A minibinder for a PaaI family thioesterase

The site on this PaaI family thioesterase from Sphingomonadaceae posed a mixed chemical problem. A strand offered backbone hydrogen bonds, while the neighboring helix presented small and nonpolar side chains before ending in a cluster of arginines. All structures and outcomes below were computed, not measured.

Target sequence: MLTSLIDQACGVAVMSRLGRRLAISTLNLKVDHVRSPEARCSATAWAHCYDATEHRAFVRTEVWDTDPSHLIATAQGVFSINRAVGS

Starting binder, with 74 residues: SSDNEIIDVKLEIPYPSDDDGKIILRYELFFRSGKIVIIEVVADKDGLSDEEIKKFAEEILEELKKAFEELNKQ

Backbone model:
């Protein structure tokens, strides 16, 4: 579930940076598991598309349960962008 | 079979950061277990009206709902 959550958060981050809904495919996603989540806490996946080229997007993700200093996971992903033709 | 089932998704748009032309979009995923997971992303809003940003964020909300419904089938 965590990897799927991170993958979805990354896709949202790419579209949010580009300001458009686009077809986005995961090329690779590296997830580093840092800590076991606290059972009583909800979790936050924060994702930032920090760079993009015409056909690629690069996203960093942090996941925490209580606050950003209690990391559950971090991730780095590369995504392909299928841009609409004729805009 | 369904503690990881997402039963609702809500959109909250936080106020702009100090970074010109950027805002933070916040989506809350509600799970059948009672767990809440938040997705927070940095968005580029430069040149967009409040209505355009809202429409875009709502389109993303629908994409998230569909994506997690597919994951729930696993």
């Amino acid at each position: 579930m965590l990897t799927s959550l991170i993958d979805q958060a990354c896709g949202v981050a790419v579209m949010s940076r580009l300001g458009r809904r686009l077809a986005i495919s995961t090329l690779n996603l590296k997830v580093d598991h840092v800590r076991s989540p606290e059972a009583r806490c909800s979790a936050t996946a924060w994702a930032h598309c920090y760079d993009a080229t015409e056909h690629r997007a690069f996203v960093r993700t942090e996941v925490w349960d209580t606050d950003p200093s209690h990391l559950i996971a971090t991730a780095q992903g590369v995504f392909s962008i299928n841009r609409a033709v004729g805009s | 079979s369904s503690d990881n089932e997402i039963i609702d998704v809500k959109l909250e748009i936080p106020y702009p950061s100090d970074d010109d032309g950027k805002i933070i979009l916040r989506y809350e995923l509600f799970f059948r277990s009672g767990k809440i997971v938040i997705i927070e992303v940095v968005a580029d809003k430069d040149g967009l009206s409040d209505e355009e940003i809202k429409k875009f964020a709502e389109e993303i909300l629908e994409e998230l709902k569909k994506a997690f419904e597919e994951l729930n089938k696993q």

The binder's third strand paired with the target strand, and its helix lay against the target helix. Each variant was compared with the parent sequence, meaning the best design up to that point.

Variant 1. Set against the parent sequence, L71I was indistinguishable in predicted binding. Leu71, late in the binder's helix, had rested on target Ser4, which isoleucine only grazed. That contact seemed to matter little, and leucine stayed.

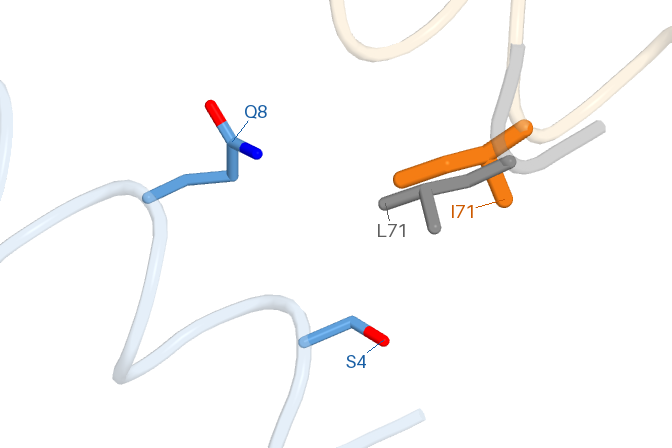
L71I near target Ser4 and Gln8, with the old side chain gray, the new one orange and target residues blue. Throughout, dashed lines are the polar contacts of just the one model drawn; the text follows the consensus of the predictions, so the two can differ.

Variant 2. Carrying L25A+I39L+E59L+F68L, the binder was predicted to bind far worse. Binder Leu25 had skimmed target Ser16, Ile39 had met Leu5 and Ala9, Glu59 had met Arg21, and Phe68 had covered Leu5 and Gln8. No reliable binding arrangement emerged, and no single change could be blamed.

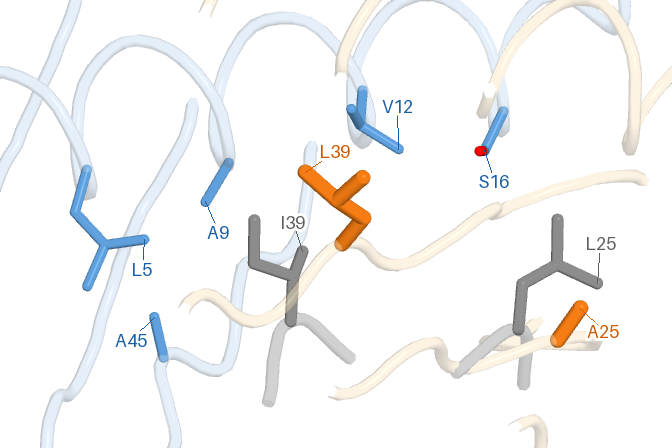
I39L and L25A, overlaid on the earlier pose, near target Leu5, Ala9, Val12 and Ser16.

Variant 3. In the model, A43E appeared to compromise binding severely. Ala43, on the binder's pairing strand, had sat against target Ser16, and with glutamate the complex could not be placed with confidence. The spot probably had no room for a long, charged side chain.

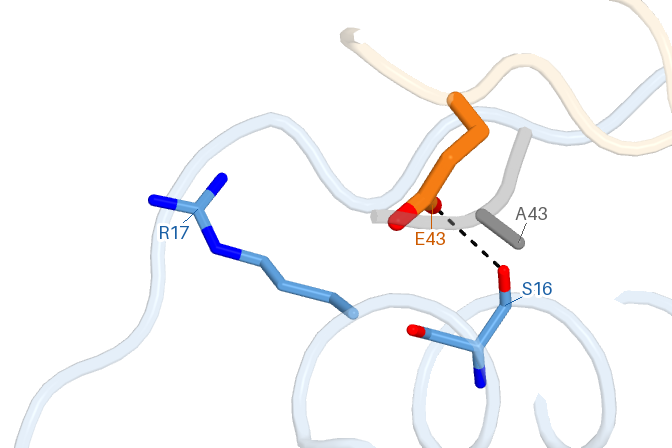
A43E near target Ser16 and Arg17.

Variant 4. F68Y was expected to weaken binding. Phe68 in the binder's helix had touched target Leu5 and Gln8, but tyrosine kept only Gln8. Farther away, binder Asp44 lost its backbone hydrogen bond to target Ser16. The added hydroxyl may have sat poorly beside nonpolar Leu5.

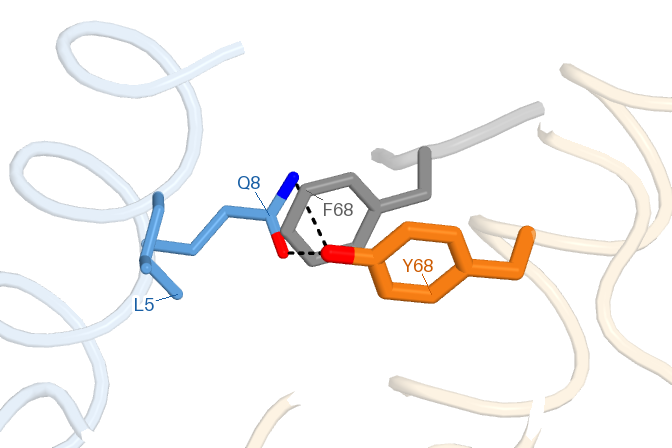
F68Y near target Leu5 and Gln8.

Variant 5. For I38K, the predicted strength of binding persisted. Like isoleucine, lysine on the pairing strand lay against target Thr44 and made backbone hydrogen bonds with Ala43 and Ala45. Such bonds need no particular side chain, which likely explained the tolerance. Isoleucine stayed.

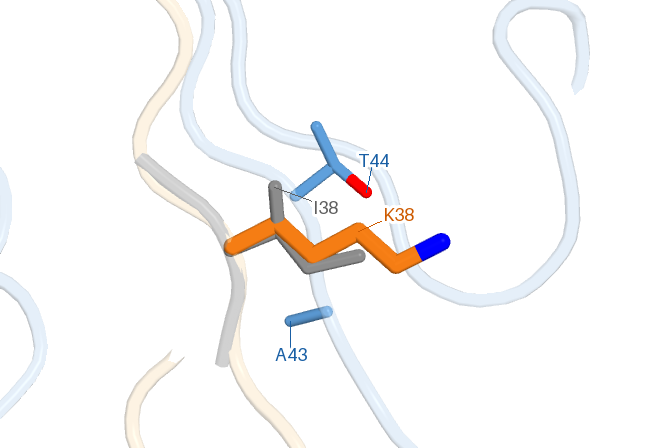
I38K near target Ala43 and Thr44.

Variant 6. F56Y was inferior to the parent sequence in modelled binding. Phe56 in the binder's helix had nestled against target Met15, Ser16, Gly19 and Arg20. Tyrosine kept these contacts, reached Arg21 and hydrogen-bonded to the backbone of Met15 and Arg20. Binder Asp44 gained a salt bridge to target Arg17 but lost its backbone bond to Ser16. Accommodating the hydroxyl may have disturbed the end of the binder's strand.

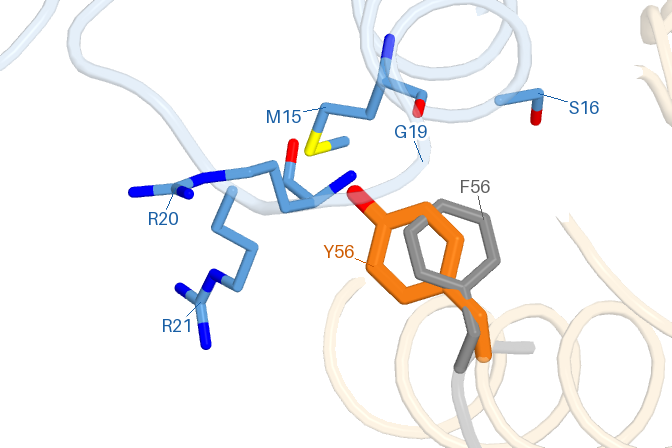
F56Y near target Met15, Ser16, Gly19, Arg20 and Arg21.

Variant 7. With D46H, the binder was predicted to bind better. Asp46, in the loop after the pairing strand, had made no lasting contact. Histidine hydrogen-bonded to the backbone of target Arg17 and leaned on Leu18, so a ring able to both donate a hydrogen bond and pack apparently suited the helix end. This became the parent sequence.

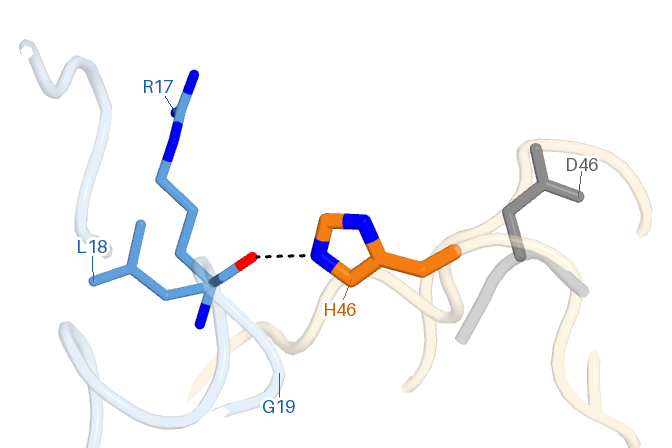
D46H near target Arg17, Leu18 and Gly19.

Variant 8. A67S appeared neutral in the prediction. Both small residues on the binder's helix only brushed target Gln8. Binder Ile36 lost a hydrogen bond to target Ser42 at no evident cost, and alanine was retained.

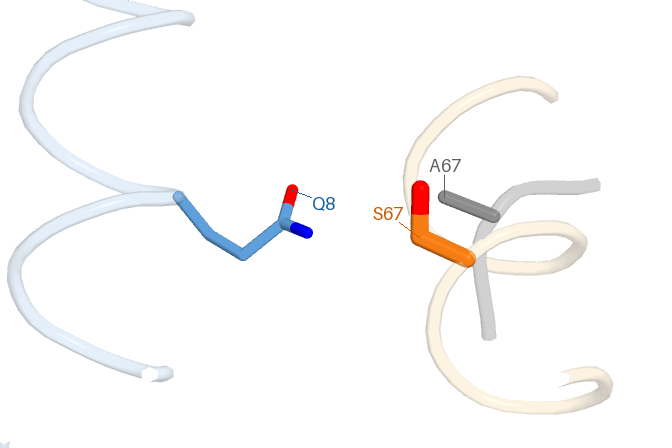
A67S near target Gln8.

Variant 9. I39L was expected to leave binding as it was. On the pairing strand, leucine kept target Ala9 but let go of Leu5. Binder Tyr27 and Val37 lost contact with target Val12 and Leu5, respectively, while binder Phe68 gained Leu5 and Glu40 gained Thr44. These shifts may have balanced out, and isoleucine stayed.

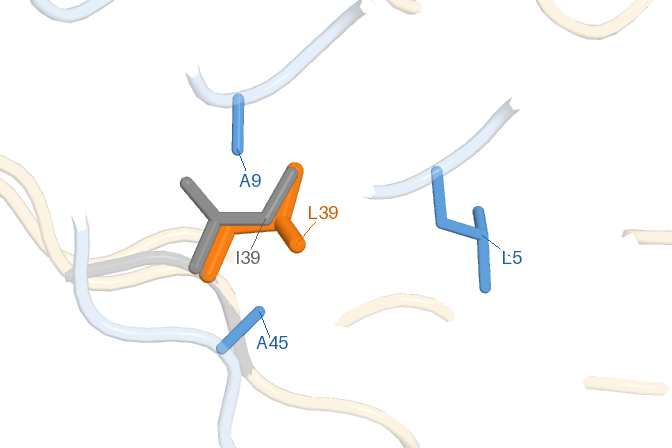
I39L near target Leu5, Ala9 and Ala45.

Variant 10. For I38L+I39L+H46Y+I60L, predicted binding strength fell. The binder took a different pose, in which Leu38 lost the backbone bond to target Ala45 and Leu39 lost contact with Ala9. Tyr46 lay on target Ser16 and Arg17 instead of Leu18, and binder residue 60 left Val12, Met15 and Arg21 for Gln8. The cause could not be assigned to one change.

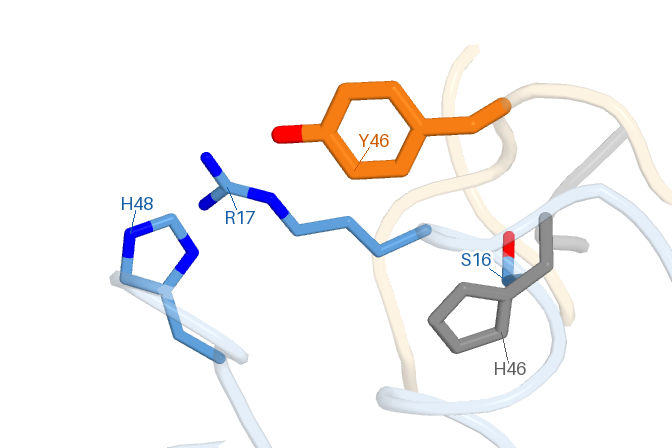
H46Y, with the old binder overlaid on the new pose, near target Ser16, Arg17 and His48.

Variant 11. Against the parent sequence, Y27E was far inferior in computed binding. Tyr27, on the binder's second strand, had covered target Val12, whereas glutamate found no stable partner. Binder Asp44 also lost target Arg17, although Phe68 gained Met1 and Leu5. Replacing an aromatic ring with a charge beside nonpolar Val12 was the likely cost.

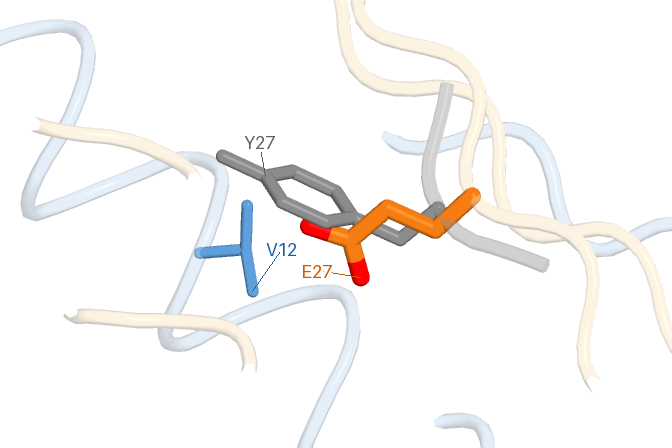
Y27E near target Val12.

Variant 12. Carrying F68Y, the binder was predicted to bind like the parent sequence, which now included His46. Contact with target Gln8 thinned, binder His46 slipped off target Leu18, and binder Glu40 gained Thr44. Unlike in variant 4, Phe68 had no Leu5 contact to lose, perhaps explaining the milder result. Phenylalanine stayed.

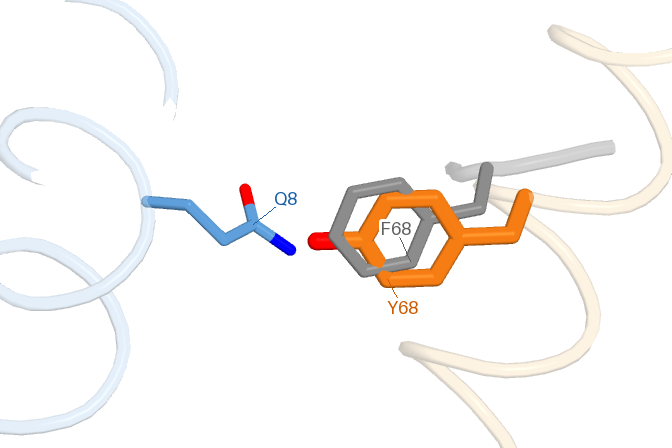
F68Y near target Gln8.

Variant 13. In the model, E40M appeared to boost binding. Methionine on the pairing strand kept glutamate's backbone bonds to target Ala45 and Ala47 and its contact with Trp46. Binder Ile24 now also met Trp46, and Phe68 regained Leu5. A flexible, nonpolar chain probably suited the tryptophan ring better than a carboxylate did. The change was carried forward.

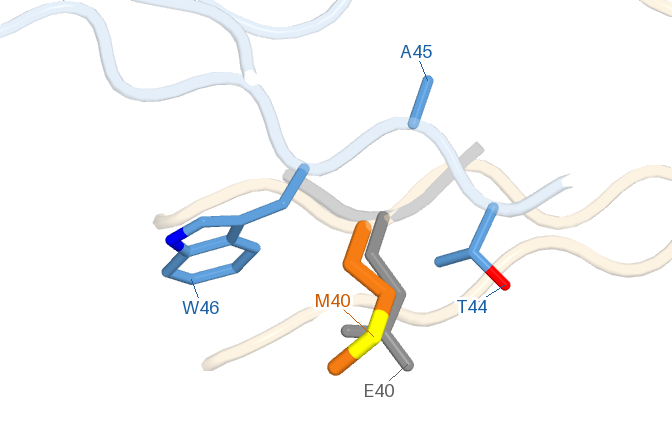
E40M near target Thr44, Ala45 and Trp46.

Variant 14. I38T was expected to have no real effect on binding. Threonine preserved the backbone bonds to target Ala43 and Ala45 and the contact with Thr44, again suggesting a permissive position. The parent sequence stood.

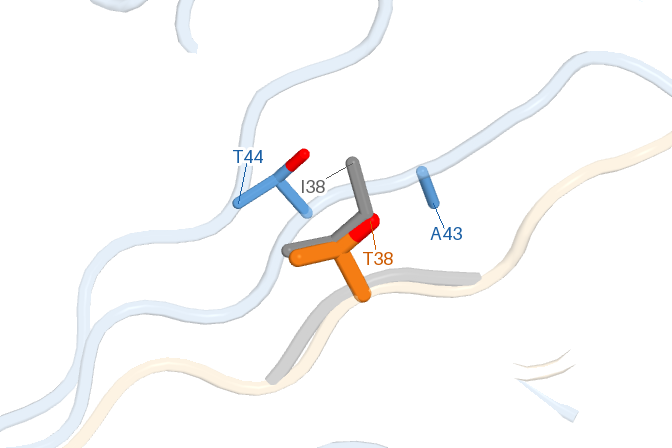
I38T near target Ala43 and Thr44.

Variant 15. For P16I+E59D+E69N+L71I, modelled binding strength shrank. Binder positions 16 and 69 stayed clear of the target before and after. Asp59 touched target Arg21 without glutamate's salt bridge, and Ile71 only skimmed Ser4 and Gln8. L71I had been neutral on an earlier parent sequence, and the contacts did not identify a cause.

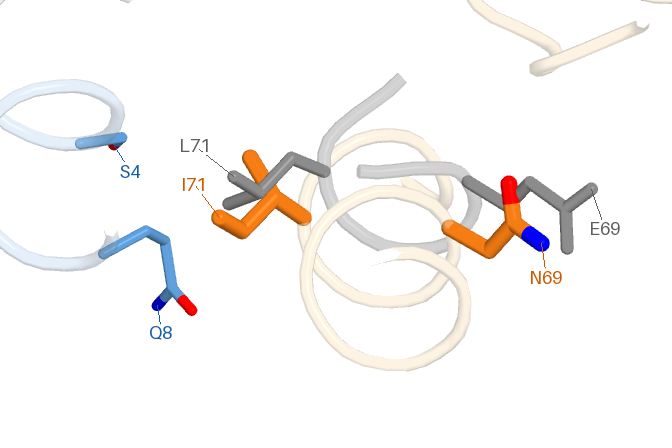
L71I and E69N, shown with target Ser4 and Gln8.

Variant 16. E59D alone was indistinguishable from the parent sequence in predicted binding. Here the shorter acid on the binder's helix kept the salt bridge to target Arg21, so this change by itself did not account for variant 15. Glutamate stayed.

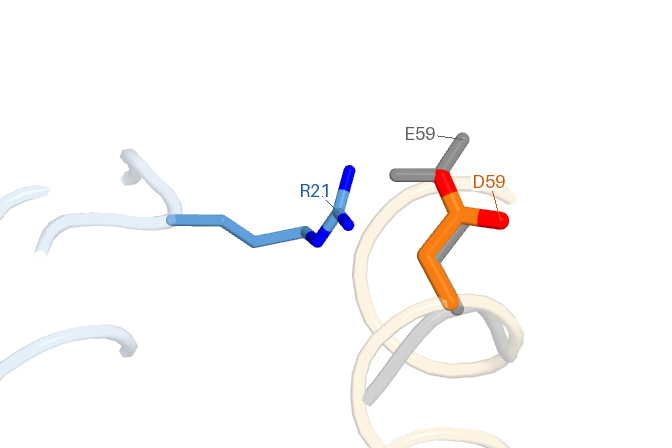
E59D near target Arg21.

Variant 17. With M40F, the binder was predicted to bind worse. Phenylalanine kept the backbone bonds and the contact with target Trp46 and added Thr44, but binder Val42 lost Trp46. The rigid ring may have fitted among its neighbors less well than methionine.

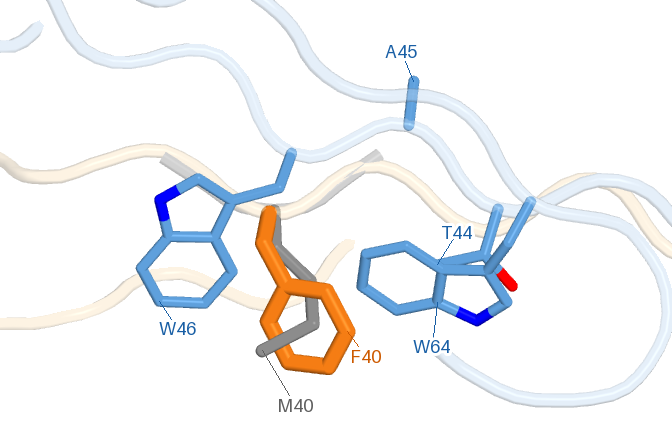
M40F near target Thr44, Ala45, Trp46 and Trp64.

Variant 18. Computationally, I39L on the Met40 parent sequence appeared to compromise binding. As in variant 9, leucine lost target Leu5 and binder Tyr27 lost Val12. This time binder His46 also lost a hydrogen bond to the Leu18 backbone, while Val42 gained one to target Ala47. The packing losses may have been less well offset here.

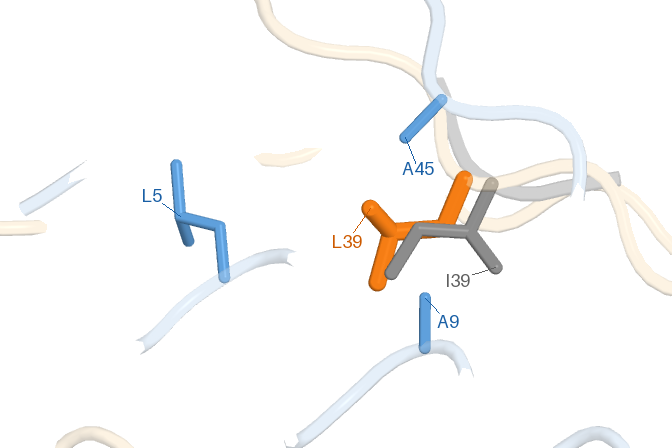
I39L near target Leu5, Ala9 and Ala45.

Variant 19. K35G+D44H+E59V+E63D was expected to improve binding. Gly35 only grazed target Cys41 and Ser42, as lysine had, and His44 kept aspartate's backbone bond to Ser16 and contact with Arg17. Val59 packed against target Arg21 in place of a salt bridge, while Asp63 maintained its own. Binder Phe56 lost Ser16. These contacts did not clearly explain the gain, and all four changes were kept without individual credit.

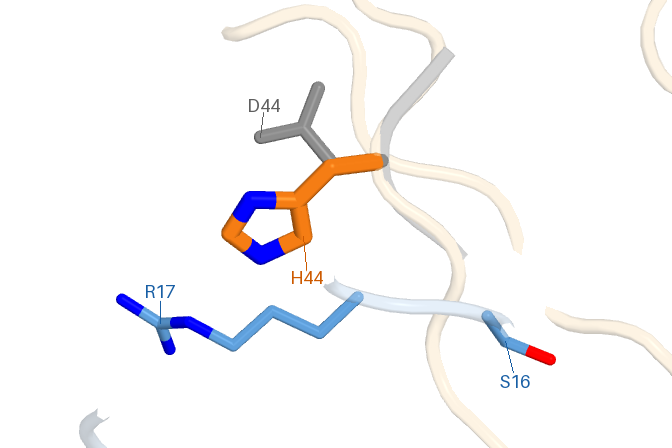
D44H near target Ser16 and Arg17.

The best design was variant 19, carrying K35G+E40M+D44H+D46H+E59V+E63D relative to the start. Its interface was modelled with confidence, and its predicted binding was far better than the starting binder's.

Final sequence: SSDNEIIDVKLEIPYPSDDDGKIILRYELFFRSGGIVIIMVVAHKHGLSDEEIKKFAEVILEDLKKAFEELNKQ

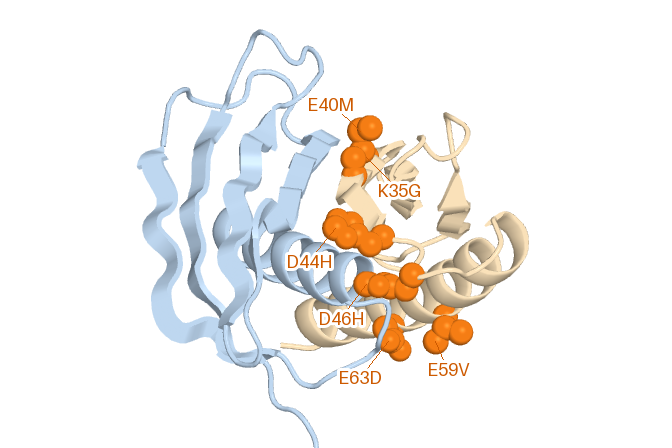
The final complex, with the target pale blue, the binder pale orange and side chains that differ from the start as orange spheres.

The predictions favored a binder that paired with the target strand from Cys41 to Ala47 through the backbone of its residues 36, 38 and 40. Position 38 accepted isoleucine, lysine or threonine, whereas position 40, beside target Trp46, did better with methionine than with glutamate or phenylalanine. Along the target helix, the favored design placed Ile39 and Phe68 on Leu5, Tyr27, Val41 and Ile60 on Val12, a small Ala43 against Ser16, and Phe56 by Met15. At the helix end, it used His46 to bond to the target backbone and an acid at position 63 to meet Arg21, with no second salt bridge required from position 59.

The predictions weighed most heavily against glutamate at binder positions 27 and 43, and also against tyrosine at 56. Leucine at 39 and tyrosine at 68 were neutral or harmful depending on the parent sequence. Added contacts did not ensure a predicted gain, and both single changes that helped had replaced an acid with a side chain better able to pack.